Interviewer: The target is macrophage migration inhibitory factor from Eubacteriales: MPCIRCTVNQKLNDQQRQALKEGLMEAIQQIPGKTPDSLMIILQDAADMCFHRDSETACAFVEVNALLRKDPSEHYPAMSKIICELLTRVAGIAGTDVYIRYLATPDWGWNGTNF

The starting binder is a nanobody: QVQLQESGGGLVQAGGSLRLSCAASGNTDNIDTMGWYRQAPGKERELVASILGSGFTNYADSVKGRFTISRDNAKNTVYLQMNSLKPEDTAVYYCAAGRPNYGDLLTDDLDDVDYWGQGTQVTVSS

Predicted starting complex, target first:
């Protein structure tokens, strides 16, 4: 059970939105057992962001949230590479302008119950 | 309580094929993740393949392209088609299921398996 939130300061067009969703569906599969079938994606564009003391350069903050099964941290370097390559290809965001935060928790609710 | 019953194991020549079946019975409501593990003598039990009720699958790297997992949701039965068998595939094969509403594919983390079958021997001779 994963949820990825991707926040960018640029306004995205529909093609960019679809490409980001497809790429994040691919990226989540780096965590063993996770599938696009249960992935929630939240895209937030046109956000007021300041990074590197700069409010104009394109940047992104990506939050990768997942239900903790086994510690997934060995897979995070591959995910970070995939996500940064995706943001550069689709949105022209340099990897130096991307933060990614990973959070796995055993406490996940769905359909009125918990995992 | 869920019971898993394997069938289809046996002896086969290298390069041959086998098809394993596993039927789940008992309180099977919301058992959404099933799979196959194997254990060779002196080795740890390892994931072979797993499948969600939606049809998503994963495979161990050592079996990709040779093994195919499938399921019949109406019968609560999972199958493992094993082609191009190698002597290294010799093991006891165990059917496995996650708890109700598990929601993920199975992995090498055995702690997330709630139900095990008794195992069926597969022996691949050279």
């Amino acid at each position: 059970m994963p949820c990825i939130r991707c926040t960018v300061n640029q306004k995205l067009n529909d093609q960019q939105r679809q490409a980001l969703k497809e790429g994040l569906m691919e990226a989540i599969q780096q965590i063993p057992g996770k599938t696009p079938d249960s992935l929630m994606i939240i895209l937030q564009d046109a956000a007021d962001m300041c990074f590197h003391r700069d409010s104009e350069t394109a940047c992104a903050f990506v939050e990768v949230n997942a239900l903790l099964r086994k510690d997934p941290s060995e897979h995070y370097p591959a995910m970070s590479k995939i996500i940064c390559e995706l943001l550069t290809r689709v949105a022209g965001i340099a990897g130096t302008d991307v933060y990614i935060r990973y959070l796995a928790t055993p406490d996940w609710g769905w359909n009125g119950t918990n995992f | 309580q869920v019971q898993l019953q394997e069938s289809g194991g046996g002896l086969v020549q290298a390069g041959g094929s086998l098809r394993l079946s596993c039927a789940a019975s008992g309180n099977t409501d919301n058992i959404d993740t099933m799979g196959w593990y194997r254990q060779a003598p002196g080795k740890e039990r390892e994931l072979v393949a797993s499948i969600l009720g939606s049809g998503f699958t994963n495979y161990a790297d050592s079996v990709k392209g040779r093994f195919t997992i499938s399921r019949d949701n109406a019968k609560n039965t999972v199958y493992l088609q094993m082609n191009s068998l190698k002597p290294e595939d010799t093991a006891v094969y165990y059917c496995a299921a996650g708890r109700p509403n598990y929601g993920d594919l199975l992995t090498d983390d055995l702690d997330d398996v709630d139900y095990w079958g008794q195992g069926t021997q597969v022996t691949v001779s050279s």

Where do they meet?

Designer: Mainly along the target loop from Pro32 to Asp37, plus its Met1, Arg69 and Trp110. The binder's CDR2 loop covers target Thr35 to Asp37, and CDR3 makes the other contacts. Numbering is sequential along each chain, with no antibody scheme. All structures and binding outcomes here are computed predictions rather than laboratory measurements.

Interviewer: Each step mutates the incumbent, the best design so far. What does R99K in CDR3 do?

Designer: It comes out about level in the prediction, so the starting design stays. Binder Arg99 sits near the like charge of target Arg69, whereas Lys99 has no lasting contact. Binder Asp112 gains a salt bridge to that arginine, but binder Tyr102 loses its backbone hydrogen bond to it. The changes may offset each other.

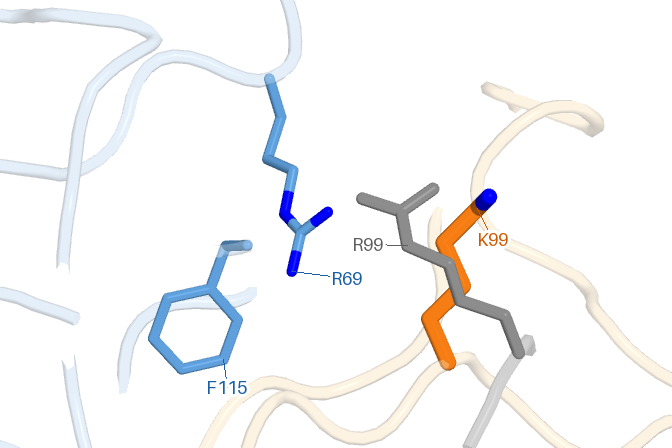
R99K beside target Arg69 and Phe115, with the old side chain gray, the new one orange and target residues blue. Throughout, dashed lines are the polar contacts of just the one model drawn; the text counts only contacts that most of the models share.

Interviewer: What about S54G and F56Y in CDR2, with L105I in CDR3?

Designer: The combination underperforms in silico. In the incumbent, Ser54 hydrogen-bonds to target Asp37, Phe56 lies against target Thr35, Pro36 and Asp37, and Leu105 rests on target Gly33 and Thr35. The variant cannot be placed reliably, and no single mutation can be blamed.

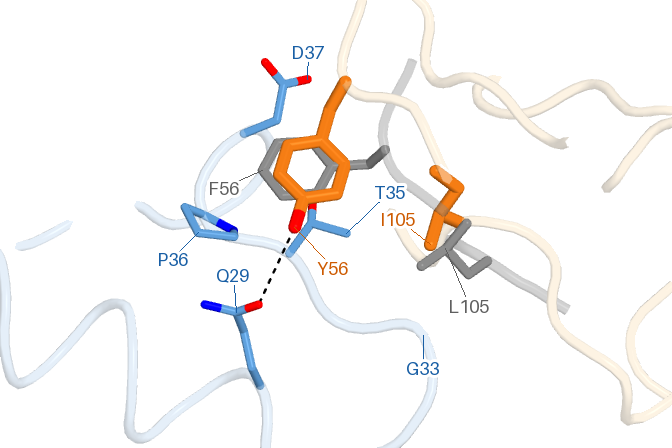
F56Y and L105I with target Gly33, Thr35, Pro36 and Asp37.

Interviewer: And P100R, in CDR3?

Designer: It comes out behind in the prediction. Binder Pro100 has no persistent contact, and the variant's placement is uncertain, so contacts don't explain this. Proline restricts the backbone and might help shape this version of the loop.

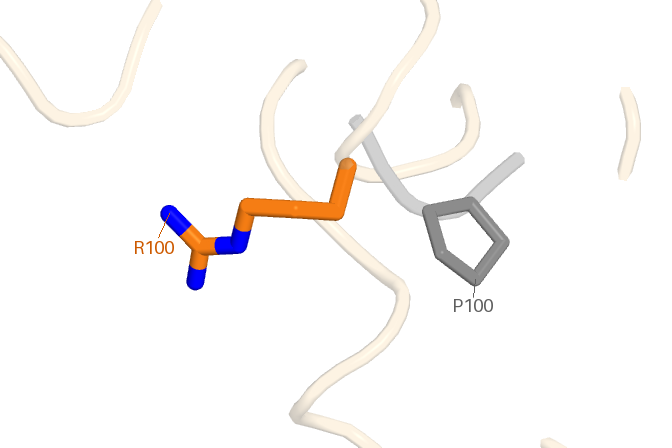
P100R laid onto the incumbent's pose, with no target residue near enough to draw.

Interviewer: How do the neighbouring mutations N101Y, Y102Q and G103D fare?

Designer: Together they underperform in silico. Binder Asn101 originally touches target Trp110, binder Tyr102 leans on target Arg69, and binder Gly103 grazes target Met1 and Ser38. No dependable arrangement emerges afterwards. Crowding or a lost ring could matter, but the effects are inseparable.

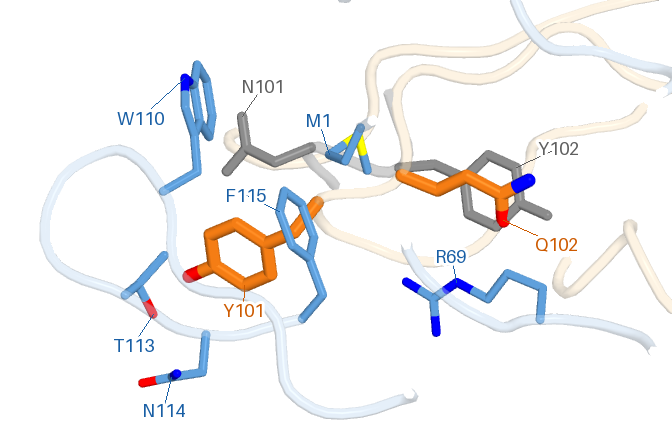
N101Y and Y102Q near target Met1, Arg69, Trp110 and Phe115.

Interviewer: What happens with F56V alone?

Designer: It falls far behind in the prediction. The binder's phenylalanine spans target Thr35, Pro36 and Asp37, and aromatic rings stack well against proline. Valine is probably too short to cover that surface, though the variant gives no trustworthy structure to confirm it.

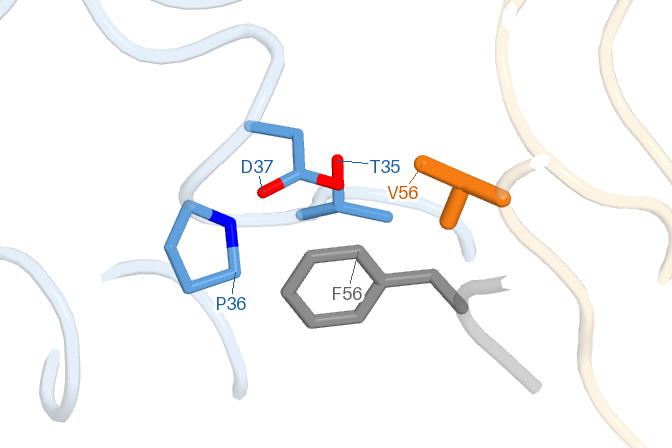
F56V with target Thr35, Pro36 and Asp37.

Interviewer: And D104Q, in CDR3?

Designer: That underperforms in silico. Binder Asp104 forms salt bridges with target Lys34 and Arg69 and hydrogen-bonds to the backbone of target Met1. With glutamine, the binding mode is unresolved. An amide can still hydrogen-bond, but this positive patch probably favors a negative charge.

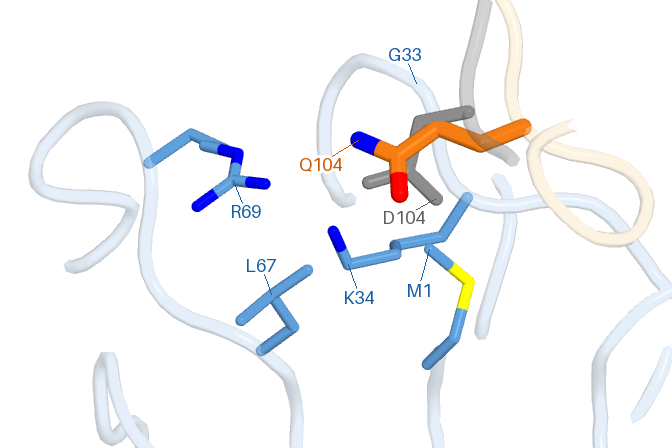
D104Q among target Met1, Gly33, Lys34 and Arg69.

Interviewer: What about P100R, D104E and D109Q together?

Designer: They outperform the starting design in silico, and all three enter the new incumbent. Binder Glu104 keeps the salt bridges and hydrogen bond, and now presses against target Met1 in place of Gly33. Binder Arg100 has no stable contact, while position 109 shifts from brushing target Lys70 to brushing Arg69.

Elsewhere, binder Tyr102 leaves target Arg69 for Trp110, binder Gly103 gains a backbone hydrogen bond to target Thr35, and binder Asp112 meets target Arg69. The longer acid may let the loop settle differently, but this step doesn't isolate it.

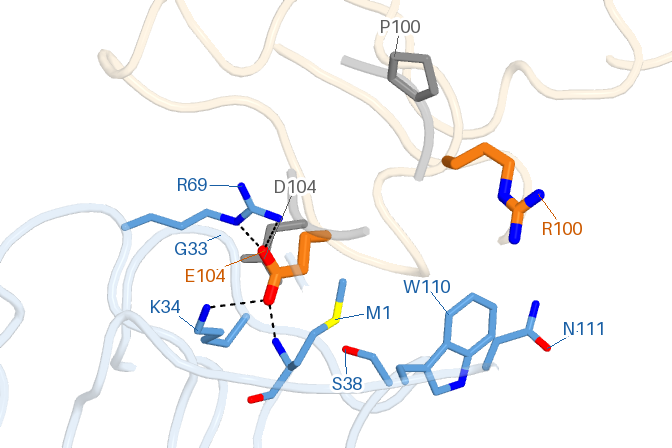
D104E and P100R with target Met1, Lys34, Arg69 and Trp110.

Interviewer: How does N101F do on that background?

Designer: It comes out ahead in the prediction and is kept. In the incumbent, Asn101 only skims target Met1 and Arg69. Phenylalanine nestles against target Leu67, Arg69 and Phe115, probably covering nonpolar surface that a small amide cannot. Binder Tyr102 also gains contact with target Ser38, and binder Gln109 with target Lys70, while binder Leu105 adds a backbone hydrogen bond to target Arg69.

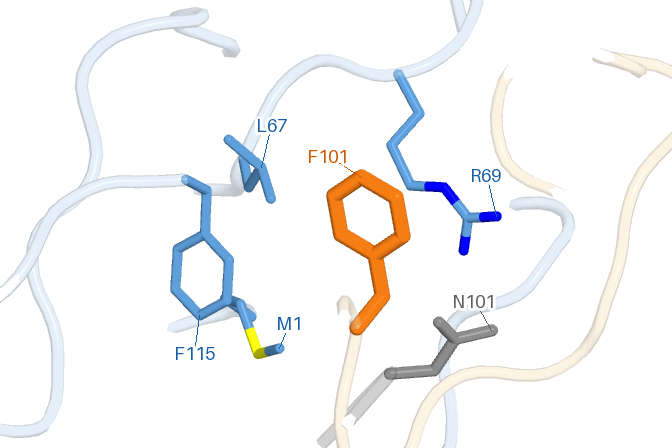
N101F with target Met1, Leu67, Arg69 and Phe115.

Interviewer: What comes of R100P, F101L and E104D?

Designer: The set underperforms heavily in silico. It replaces binder Arg100, which just grazes target Phe115, removes the ring beside target Leu67, and shortens the acid that bridges target Lys34 and Arg69. Reduced reach is a plausible cause, but the new contacts are uncertain and the mutations' shares unknown.

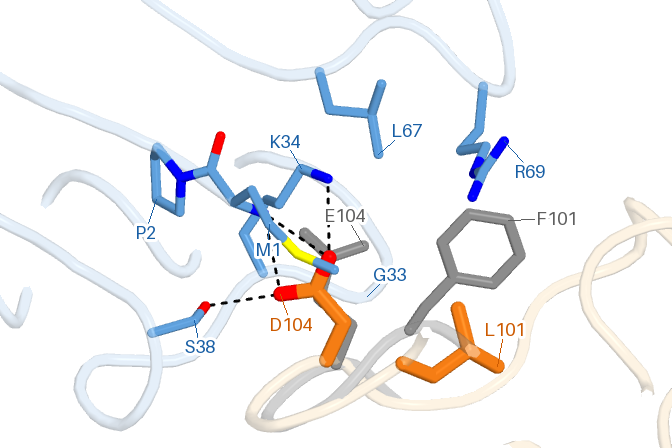
E104D and F101L near target Met1, Lys34, Leu67 and Arg69.

Interviewer: And E104R?

Designer: It comes out far behind in the prediction, with no credible docking. The binder's glutamate pairs with target Lys34 and Arg69. Arginine brings a bulky positive group to those positive partners, so repulsion is a likely explanation.

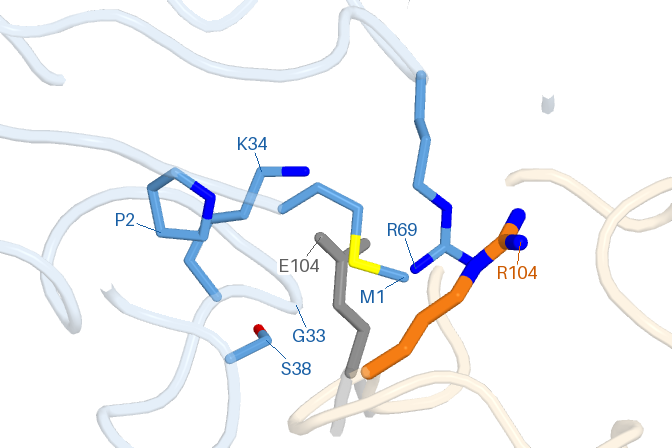
E104R laid onto the incumbent's pose, with target Met1, Lys34 and Arg69.

Interviewer: What about E104D by itself?

Designer: It underperforms by a wide margin in silico. Binder Asp104 retains the bonds to target Met1 and Lys34 and adds a hydrogen bond to target Ser38, but loses the Arg69 salt bridge and the close fit against Met1. Three binder neighbours also lose contacts: Phe101 with target Phe115, Tyr102 with target Ser38, and Leu105 with target Arg69. Charge alone seems insufficient, and glutamate's extra methylene probably lets this loop reach both positive partners.

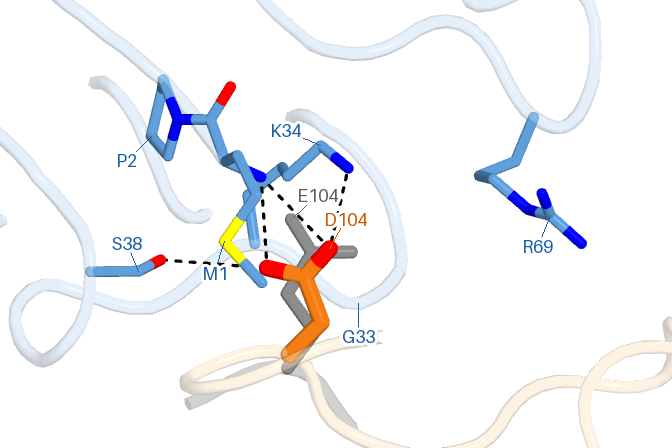
E104D with target Met1, Lys34, Ser38 and Arg69.

Interviewer: How does Y102W fare?

Designer: It outperforms the incumbent in silico and replaces it. Binder Tyr102 lies against target Met1, Ser38 and Trp110. Tryptophan keeps those contacts and extends to target Phe115, suggesting that its larger ring system covers this partly aromatic surface better.

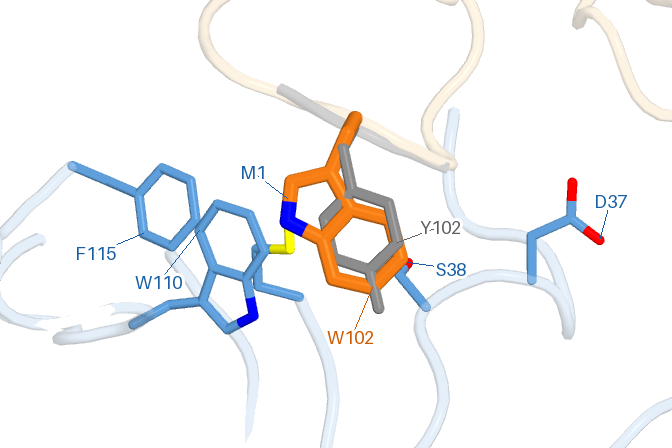
Y102W with target Met1, Ser38, Trp110 and Phe115.

Interviewer: And V113A, further along CDR3?

Designer: In the prediction it comes out far behind. Binder Val113 has no consistent target contact, and the alanine variant has no reliable placement, so the interface offers no explanation. Valine may support the loop from within the nanobody.

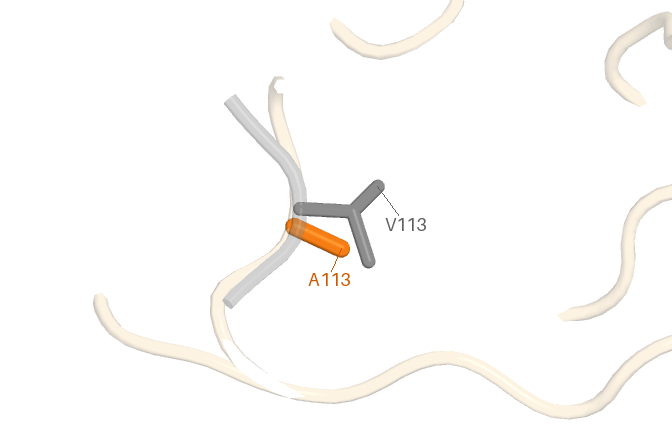
V113A laid onto the incumbent's pose, with no target residue near enough to draw.

Interviewer: What do R100F, F101N and D112R do together?

Designer: They underperform sharply in silico. Binder position 100 still makes only glancing contacts. Binder Asn101 hydrogen-bonds to target Arg69 but gives up the ring's packing, and binder Arg112 turns a salt bridge with that arginine into a meeting of like charges. Binder Asp108 also loses its salt bridge to target Lys70, and binder Leu105 its packing against target Gly33. Poorer coverage and repulsion could both contribute.

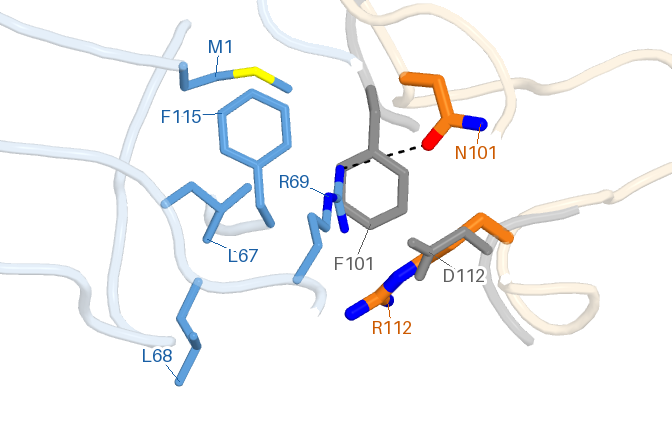
F101N and D112R with target Leu67, Arg69 and Phe115.

Interviewer: And L105N?

Designer: It lands far behind in the prediction. Binder Leu105 shares a backbone-to-backbone hydrogen bond with target Gly33 and sits against that residue and target Thr35. Asparagine could in principle keep the bond, so the leucine side chain's fit probably matters, although the variant's position is too uncertain to tell.

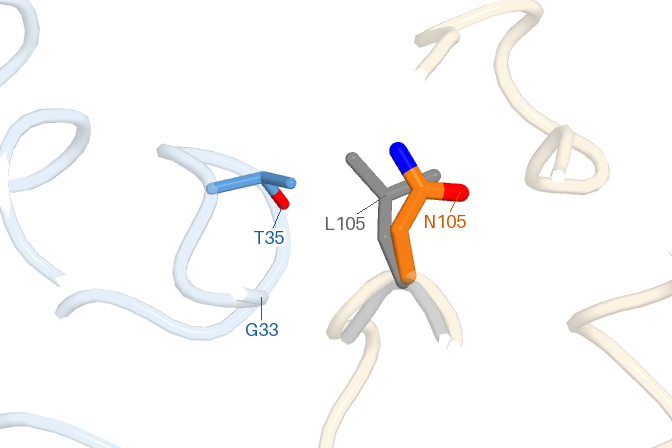
L105N laid onto the incumbent's pose, with target Gly33 and Thr35.

Interviewer: Which design is best overall?

Designer: The one carrying P100R, N101F, Y102W, D104E and D109Q. It far outperforms the start in silico, with moderate confidence in its predicted interface. Its sequence is: QVQLQESGGGLVQAGGSLRLSCAASGNTDNIDTMGWYRQAPGKERELVASILGSGFTNYADSVKGRFTISRDNAKNTVYLQMNSLKPEDTAVYYCAAGRRFWGELLTDQLDDVDYWGQGTQVTVSS

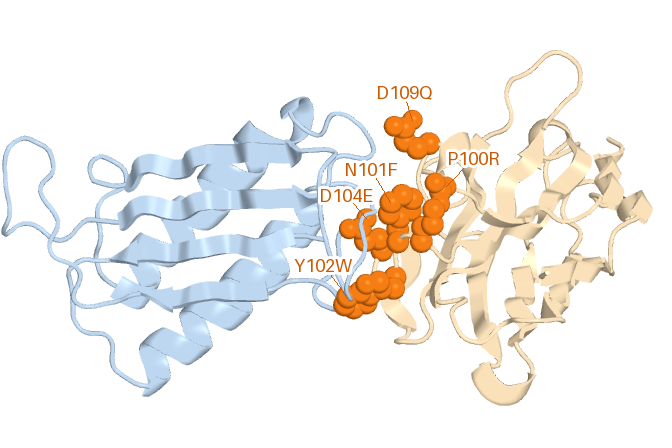
The whole final complex, with the target pale blue, the binder pale orange and side chains that differ from the start as orange spheres.

Interviewer: So what does this target want from a binder?

Designer: The predictions favor glutamate at binder position 104, reaching target Lys34, Arg69 and the Met1 backbone. Beside it they favor large aromatics: phenylalanine at 101 against target Leu67, Arg69 and Phe115, and tryptophan at 102 across target Met1, Ser38, Trp110 and Phe115. They also favor keeping binder Phe56 and Leu105 over the target loop around Thr35.

Binder Asp108 and Asp112 complement target Lys70 and Arg69 in the model, though neither is tested alone, and binder Arg100 and Gln109 have no demonstrated benefit of their own. For predicted affinity, avoid a shorter, neutral or positive side chain at 104, a small one at 56 or a polar one at 105, and avoid trimming binder Val113, even though it has no steady hold on the target.